Student: The target is a rubrerythrin diiron-binding domain-containing protein from Nitrospinota, and the binder is a 64-residue minibinder.

Target: MVVTNSELLELSIKIEREGQRFYSQLAKHVDDEKVGEFLKLMVKEEAAHEIHFKKLLETECDCGWENDEDLKRLVKENFQTDIFPPLEEILSQLPRFEGLEKAFDFAIEAENVAVEFYRILGKACTNFELKTNILLLEKAEMEHCKVVGTLKKRVLENLS

Starting design: MSAAEWRLRFLTRIYAALARYLARLRRRERGRRSGPSSPRIRRMEELLREMREKIRRKRRRIAR

Predicted structure:
């Protein structure tokens, strides 16, 4: 089996890991059991996505990116930086309500950044099966935006 | 800076980068002249159009 040289799939794995770490840590900071359950479910979904991308890297896959250095540079320059906020720093520097509000707001925008990342990859992808998987991941991240928004409201309402 | 303002700056930066990429892609494709523009050019044009609309909506929301 030949590992494909896909820097963009490696970046996909990094983004999924960031989400896993962030929601895992956020679950430790919320008292609401149902919110905690949803956050843990999101961690499991992100972990499944990471495993899927790792398998794609182990297979020979023509994604259409390997020979497009301009596209690879564009994506790396704009998505290499961590997109999820530094949760512990935020929570240590602000009162509980303001810290959680900020953490949730930036998490929602991190999910929106992930959506844009997957949209670029999907539009550039020439492999039908991979493109379909990327589209499903895009939709999953859009749903995460909605779920996180709902969890934000529930958490903050219980603190006020 | 608010999360919404951060996202607008991000989208604006990405839009500019995609526009430059598309311009380079169009120049590369002109040398081949193999018929209508490649599927990647058309898909990137679609993406830019959609992102432009997101930026416009985000600006209006922040401005109010």
């Amino acid at each position: 089996m030949v590992v494909t040289n896909s820097e963009l799939l490696e970046l996909s794995i990094k983004i999924e890991r960031e989400g896993q770490r962030f929601y895992s840590q956020l679950a430790k900071h919320v008292d609401d059991e149902k919110v905690g359950e949803f956050l843990k479910l999101m961690v499991k979904e992100e972990a499944a996505h990471e495993i899927h991308f790792k398998k794609l890297l182990e297979t020979e896959c023509d994604c259409g990116w390997e020979n497009d250095e301009d596209l690879k540079r564009l994506v790396k320059e704009n998505f290499q930086t961590d997109i999820f906020p530094p949760l512990e720093e935020i929570l240590s520097q602000l009162p509980r309500f303001e810290g959680l509000e900020k953490a949730f707001d930036f998490a929602i925008e991190a999910e929106n950044v992930a959506v844009e990342f997957y949209r670029i990859l999907g539009k550039a992808c020439t492999n039908f099966e991979l493109k379909t998987n990327i589209l499903l991941l895009e939709k999953a991240e859009m749903e995460h935006c909605k779920v996180v928004g709902t969890l934000k409201k529930r958490v903050l309402e219980n603190l006020s | 800076m608010s999360a919404a303002e951060w996202r607008l700056r991000f989208l604006t930066r990405i839009y500019a980068a995609l526009a430059r990429y598309l311009a380079r892609l169009r120049r590369r494709e002109r040398g081949r002249r193999s018929g209508p523009s490649s599927p990647r050019i058309r898909r990137m044009e679609e993406l830019l159009r959609e992102m432009r609309e997101k930026i416009r909506r985000k600006r209006r929301r922040i401005a109010r």

How do they fit together?

Tutor: All structures and binding effects here are computed, not measured in a laboratory. The binder lays two helices against the target. On the first, W6 and F10 cover target V113, I14 meets target F79, and L18 and Y21 rest on target L74. On the second, R40 pairs with target D68, L47 lies against target I120, and E46, E50, K54 and K58 form salt bridges.

Student: What happens with S2I, A3N and M44W in the binder?

Tutor: This variant is predicted to bind far more weakly, with no reliable pose. A3 sits against target D105 and F106, and M44 against target K123 and A124. Larger side chains may crowd either site, but the effects cannot be separated.

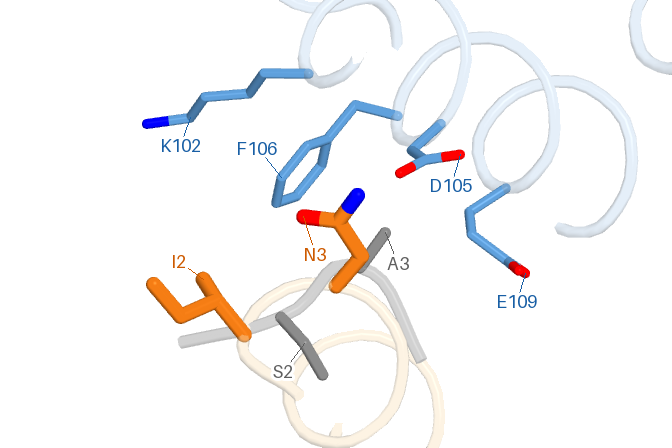
A3N and S2I overlaid on the earlier pose near target D105 and F106, with old side chains gray, new ones orange and target residues blue. The close-ups each come from a single predicted structure, whose polar contacts are dashed; a bond that most other predictions lack is treated as absent in the text.

Student: And L18R, R40G and E50Y?

Tutor: The variant ranks far worse, and its placement is uncertain. L18R puts a charge where leucine touches target L74 and I120. R40G removes a salt bridge to target D68 and hydrogen bonds to the backbone of G64 and A124, while E50Y gives up the pairing with target R119. Any of these could matter.

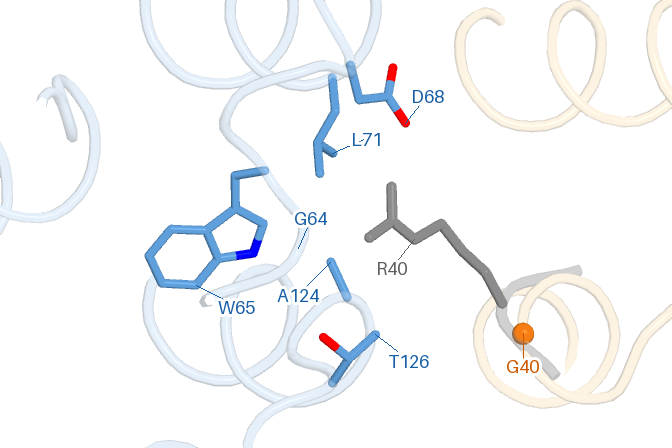
R40G overlaid on the earlier pose near target G64, D68 and A124.

Student: What about I14A, L18I and R24A?

Tutor: Predicted binding is about unchanged, so the starting design stays. I18 keeps leucine's partners. A14 loses packing on target N78 and F79 but makes a backbone hydrogen bond to N78, and A24 touches target D70 without a salt bridge. New contacts from binder W6 to target I83 and A110 may compensate.

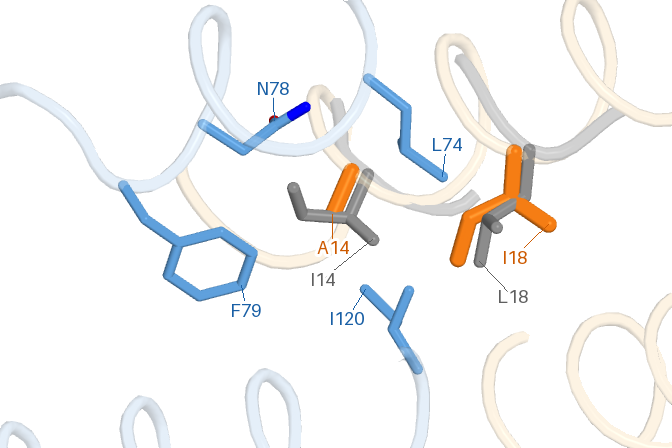
L18I and I14A with target L74, N78, F79 and I120.

Student: How do F10H, A17V and L18Y fare?

Tutor: They score far below the start, and no dependable arrangement emerges. Histidine is more polar than the phenylalanine covering target F79 and V113. The other two substitutions add bulk beside target L74, where room may be limited.

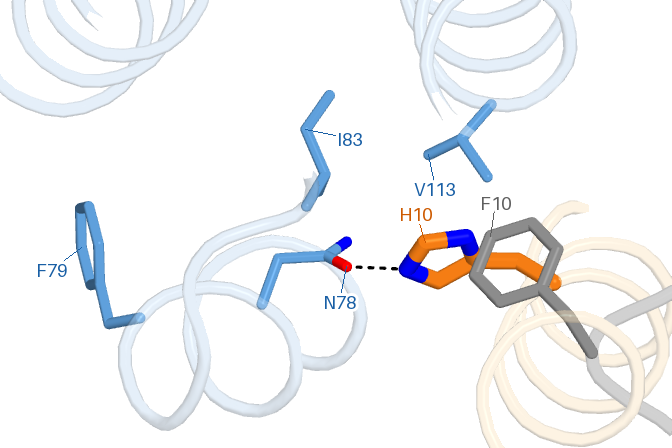
F10H with target N78, F79, I83 and V113.

Student: Suppose we take A3K, R28Y and E50S.

Tutor: Together they are predicted to diminish binding sharply, leaving the pose unresolved. Binder R28 can no longer bridge to target D68 and D70, nor position 50 to target R119. Losing these charge pairs is a plausible cause, though the longer side chain at position 3 is not tested alone.

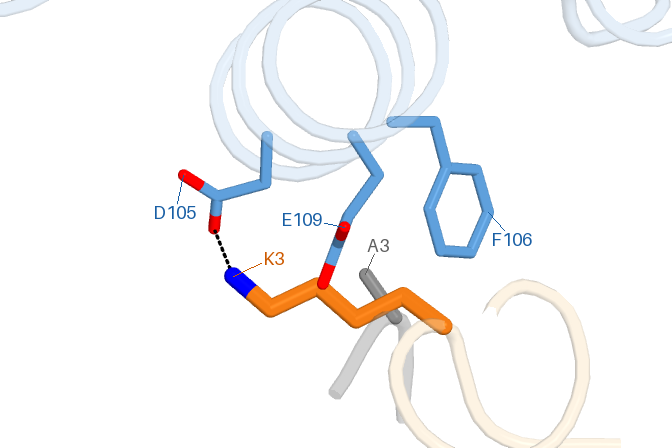
A3K with target D105, F106 and E109.

Student: What do R7L, F10W and K54F do?

Tutor: The modelled interface deteriorates greatly, and the binder shifts. W10 reaches target I15, T81 and I83, while L7 and F54 both touch target V113. However, the salt bridges from R7 to target E109 and E116, and from K54 to E116, are gone. Hydrophobic packing seems a poor exchange on this acidic patch.

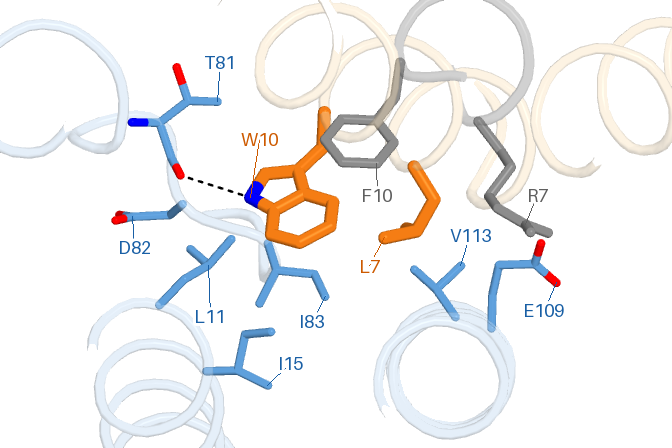
F10W and R7L with target I15, T81, I83, E109 and V113.

Student: And Y21L, R40A and R52M?

Tutor: This variant ranks far worse, with no trustworthy pose. Y21 spans target D68, D70, L71 and L74 and hydrogen-bonds to D68, which leucine's side chain cannot do. R40A removes another partner of D68. Since binder R52 has no steady contact, I suspect the first two substitutions.

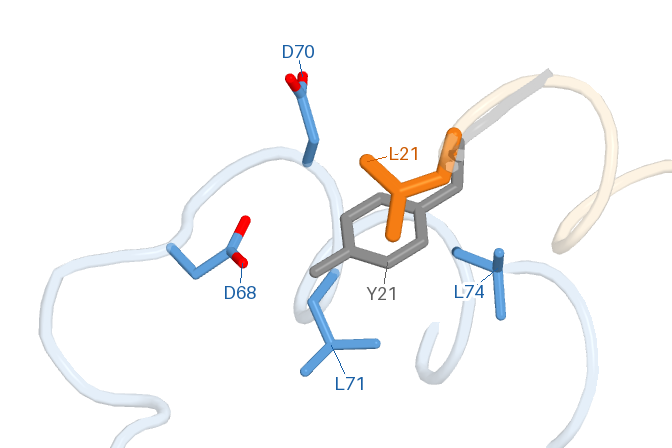
Y21L overlaid on the earlier pose near target D68, D70, L71 and L74.

Student: What comes of F10R, T12I and I14L?

Tutor: The variant is predicted to bind more tightly and becomes the working design. R10 still lies against target V113, losing F79 but adding a hydrogen bond to the backbone of target N78. L14 keeps N78 and F79 and also reaches target I120. I12, like the threonine before it, has no steady contact. Arginine's long stem and polar tip may suit this mixed surface, but the credit belongs to the set.

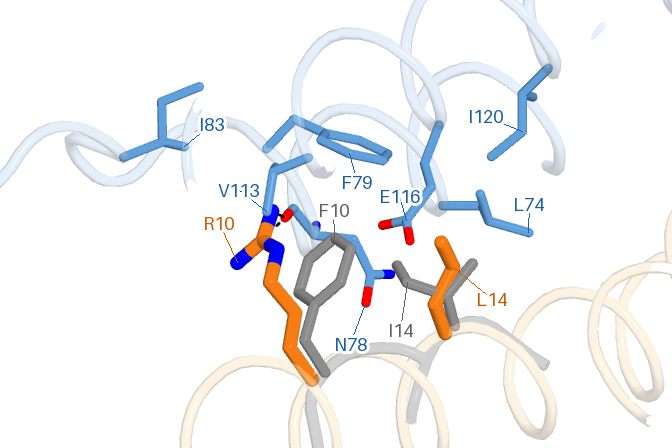
I14L and F10R with target N78, F79, V113 and I120.

Student: On that background, what about S2N, A3K and L18I?

Tutor: It scores level with the working design, which is kept. K3 gains a salt bridge to target D105 but loses F106 and E109 and approaches the like-charged target K152. N2 makes no lasting contact, and I18 again preserves leucine's packing. So lysine at position 3 can be tolerated, at least here.

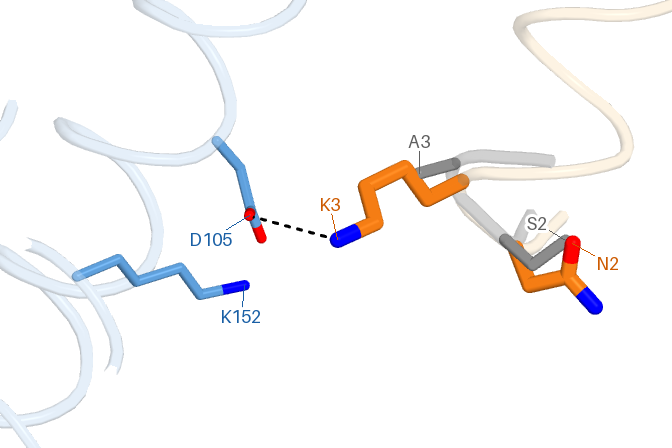
A3K and S2N near target D105 and K152, with the old binder overlaid on the new pose.

Student: How about R10Y, L14S and L47D?

Tutor: Predicted binding is much weaker, and the model cannot place the binder with confidence. Tyrosine replaces the arginine that bonds to target N78, and both leucines touching target I120 become polar. Stripping the cover from that hydrophobic residue is probably costly.

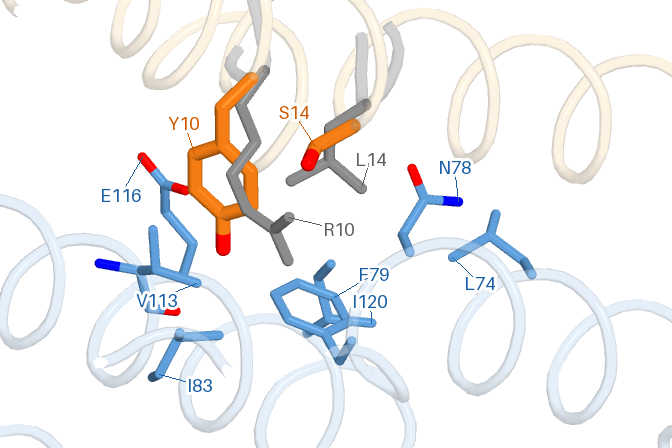
R10Y and L14S overlaid on the earlier pose near target N78, F79, V113 and I120.

Student: And S2T, A17S and R43D?

Tutor: The modelled interface improves, and this becomes the working design. Binder R43 bonds to the backbone of target K123 but sits near the positive K131, whereas D43 forms a salt bridge with K123. S17 keeps alanine's contact with target L74 and adds a hydrogen bond to N78. T2, like serine, only grazes target F106. Better charge matching and the added bond may both contribute.

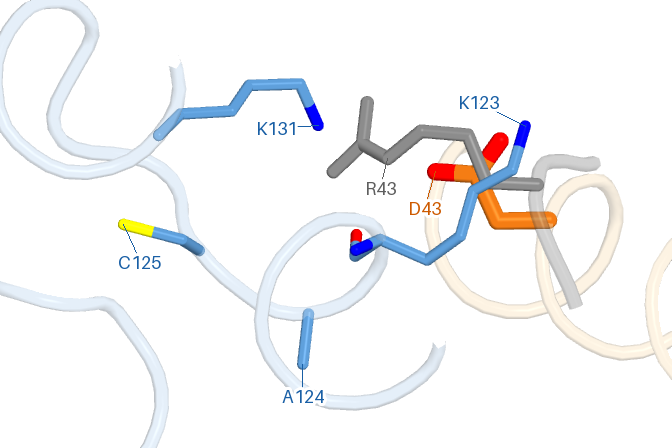
R43D with target K123, A124 and K131.

Student: What happens with R13V, R40Y and D43M?

Tutor: The variant scores far below the working design and has no settled pose. R13 only brushes target E77 and N78, but the other substitutions remove salt bridges to target D68 and K123. Tyrosine is also unlikely to reproduce the backbone bonds made by R40.

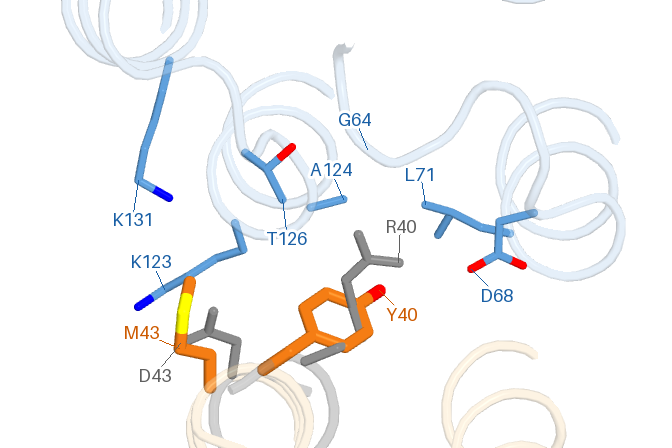
R40Y and D43M overlaid on the earlier pose near target G64, D68, K123 and A124.

Student: What about R40K, M44F and K58L?

Tutor: It ranks about the same, so nothing is carried forward. K40 retains the bridge to target D68 without arginine's backbone bonds. F44 packs against target K123 and A124, where methionine now hardly touches, and L58 drops the bridge to target E109. Compared with the glycine, alanine and tyrosine variants, this suggests that positive charge matters at position 40.

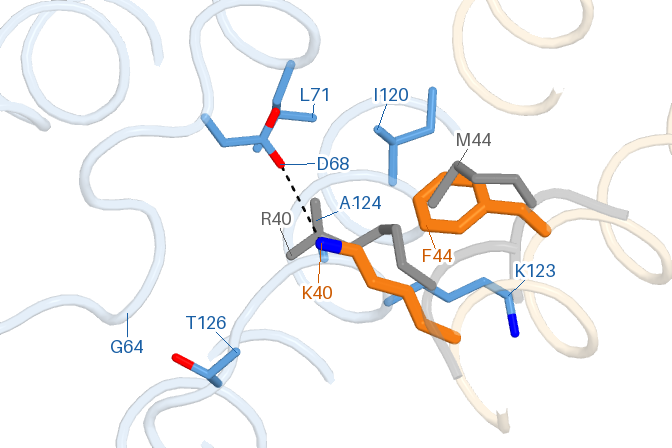
R40K and M44F with target G64, D68, K123 and A124.

Student: And A3Q, S17L and K58G?

Tutor: These are predicted to diminish binding greatly. Q3 bonds to the backbone of target D105 but leaves F106, L17 loses the hydrogen bond to target N78, and G58 loses target E109. Binder W6 also comes away from target F106, E109 and A110. That lost packing may be important, and glycine could destabilize the second helix.

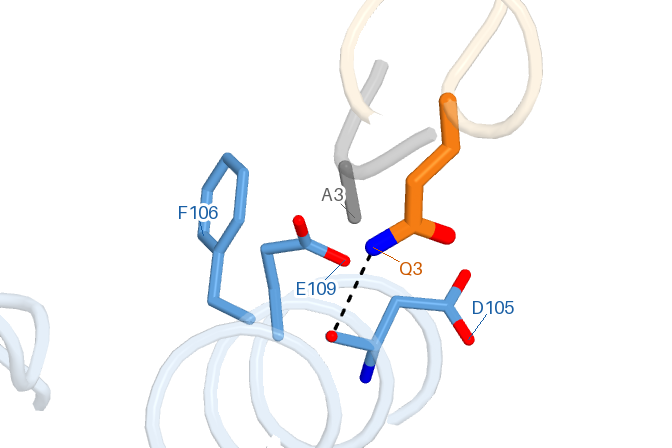
A3Q with target D105, F106 and E109.

Student: How do R7M, R20Q and K58Y compare?

Tutor: The ranking hardly moves, and the working design stands. M7 gives up arginine's salt bridges but packs against target E109, N112 and V113. Y58 trades its bridge for hydrogen bonds to E109 and N112, and binder R61 now pairs with E109, perhaps making up the difference. Q20 loses only a marginal contact with target E77.

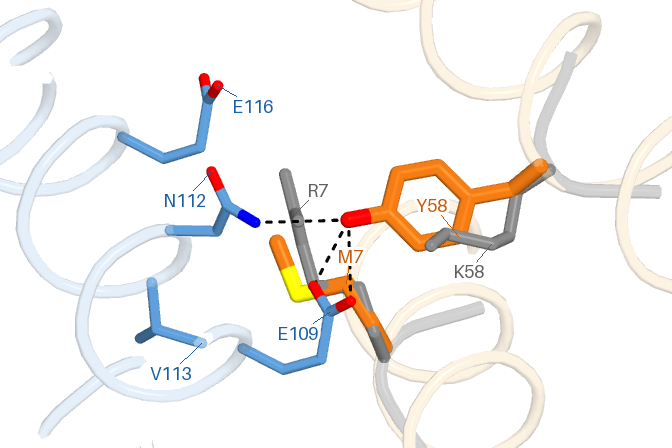
R7M and K58Y with target E109, N112, V113 and E116.

Student: And L47F, E50Y and K58A?

Tutor: The variant is predicted to bind more weakly and is set aside. F47 keeps leucine's partners and adds target E116, but Y50 merely rests against target R119 and A58 loses E109. Binder D43 also loses its bridge to target K123. The extra aromatic packing apparently does not repay the lost charge pairs.

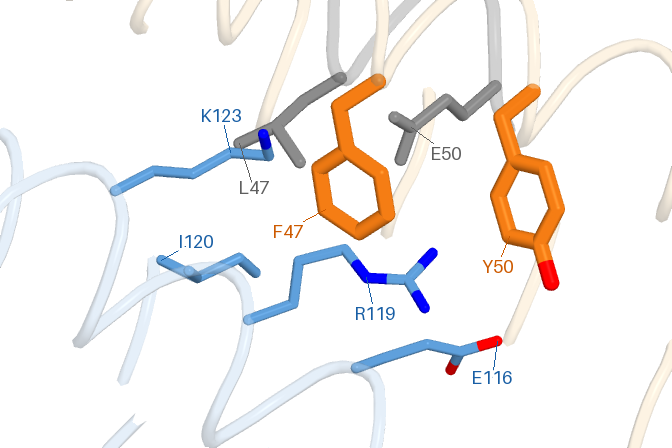
L47F and E50Y with target E116, R119, I120 and K123.

Student: Which design is best overall?

Tutor: The one carrying S2T, F10R, T12I, I14L, A17S and R43D. It ranks far better than the start, with a confidently predicted interface.

Final design: MTAAEWRLRRLIRLYASLARYLARLRRRERGRRSGPSSPRIRDMEELLREMREKIRRKRRRIAR

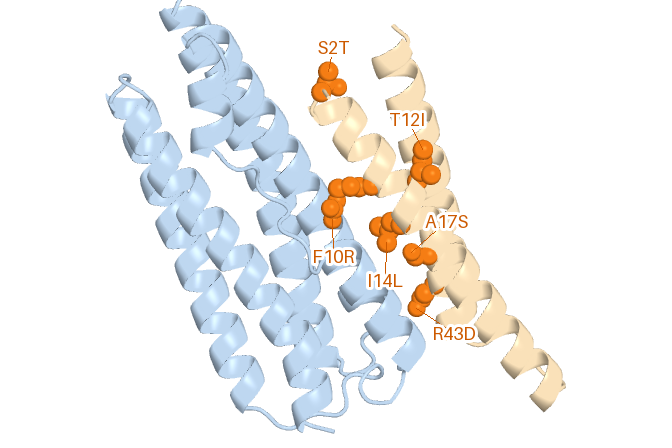
The final complex, with the target pale blue, the binder pale orange and side chains that differ from the start as orange spheres.

Student: So what does this target want from a binder?

Tutor: The predictions favor a hydrophobic strip bordered by matched charges. Binder W6 covers target I83, F106, A110 and V113, with a small alanine nearby at position 3. Leucines at 14 and 47 cover target I120, while Y21 and leucine or isoleucine at 18 cover L74. Arginine at 10 and a small serine at 17 supply hydrogen bonds to target N78.

Around that strip, they favor a positive side chain at binder position 40 for target D68, and acidic ones at 43, 46 and 50 for target K123 and R119. Binder R7, R24, R28, K54 and K58 meet the target's acidic residues, although 7, 24 and 58 can change when other contacts form.

They disfavor combinations that remove several salt bridges for the sake of bulk, make both leucines beside I120 polar, or pull W6 off its patch. Because the substitutions come in groups, each single-position preference remains an inference.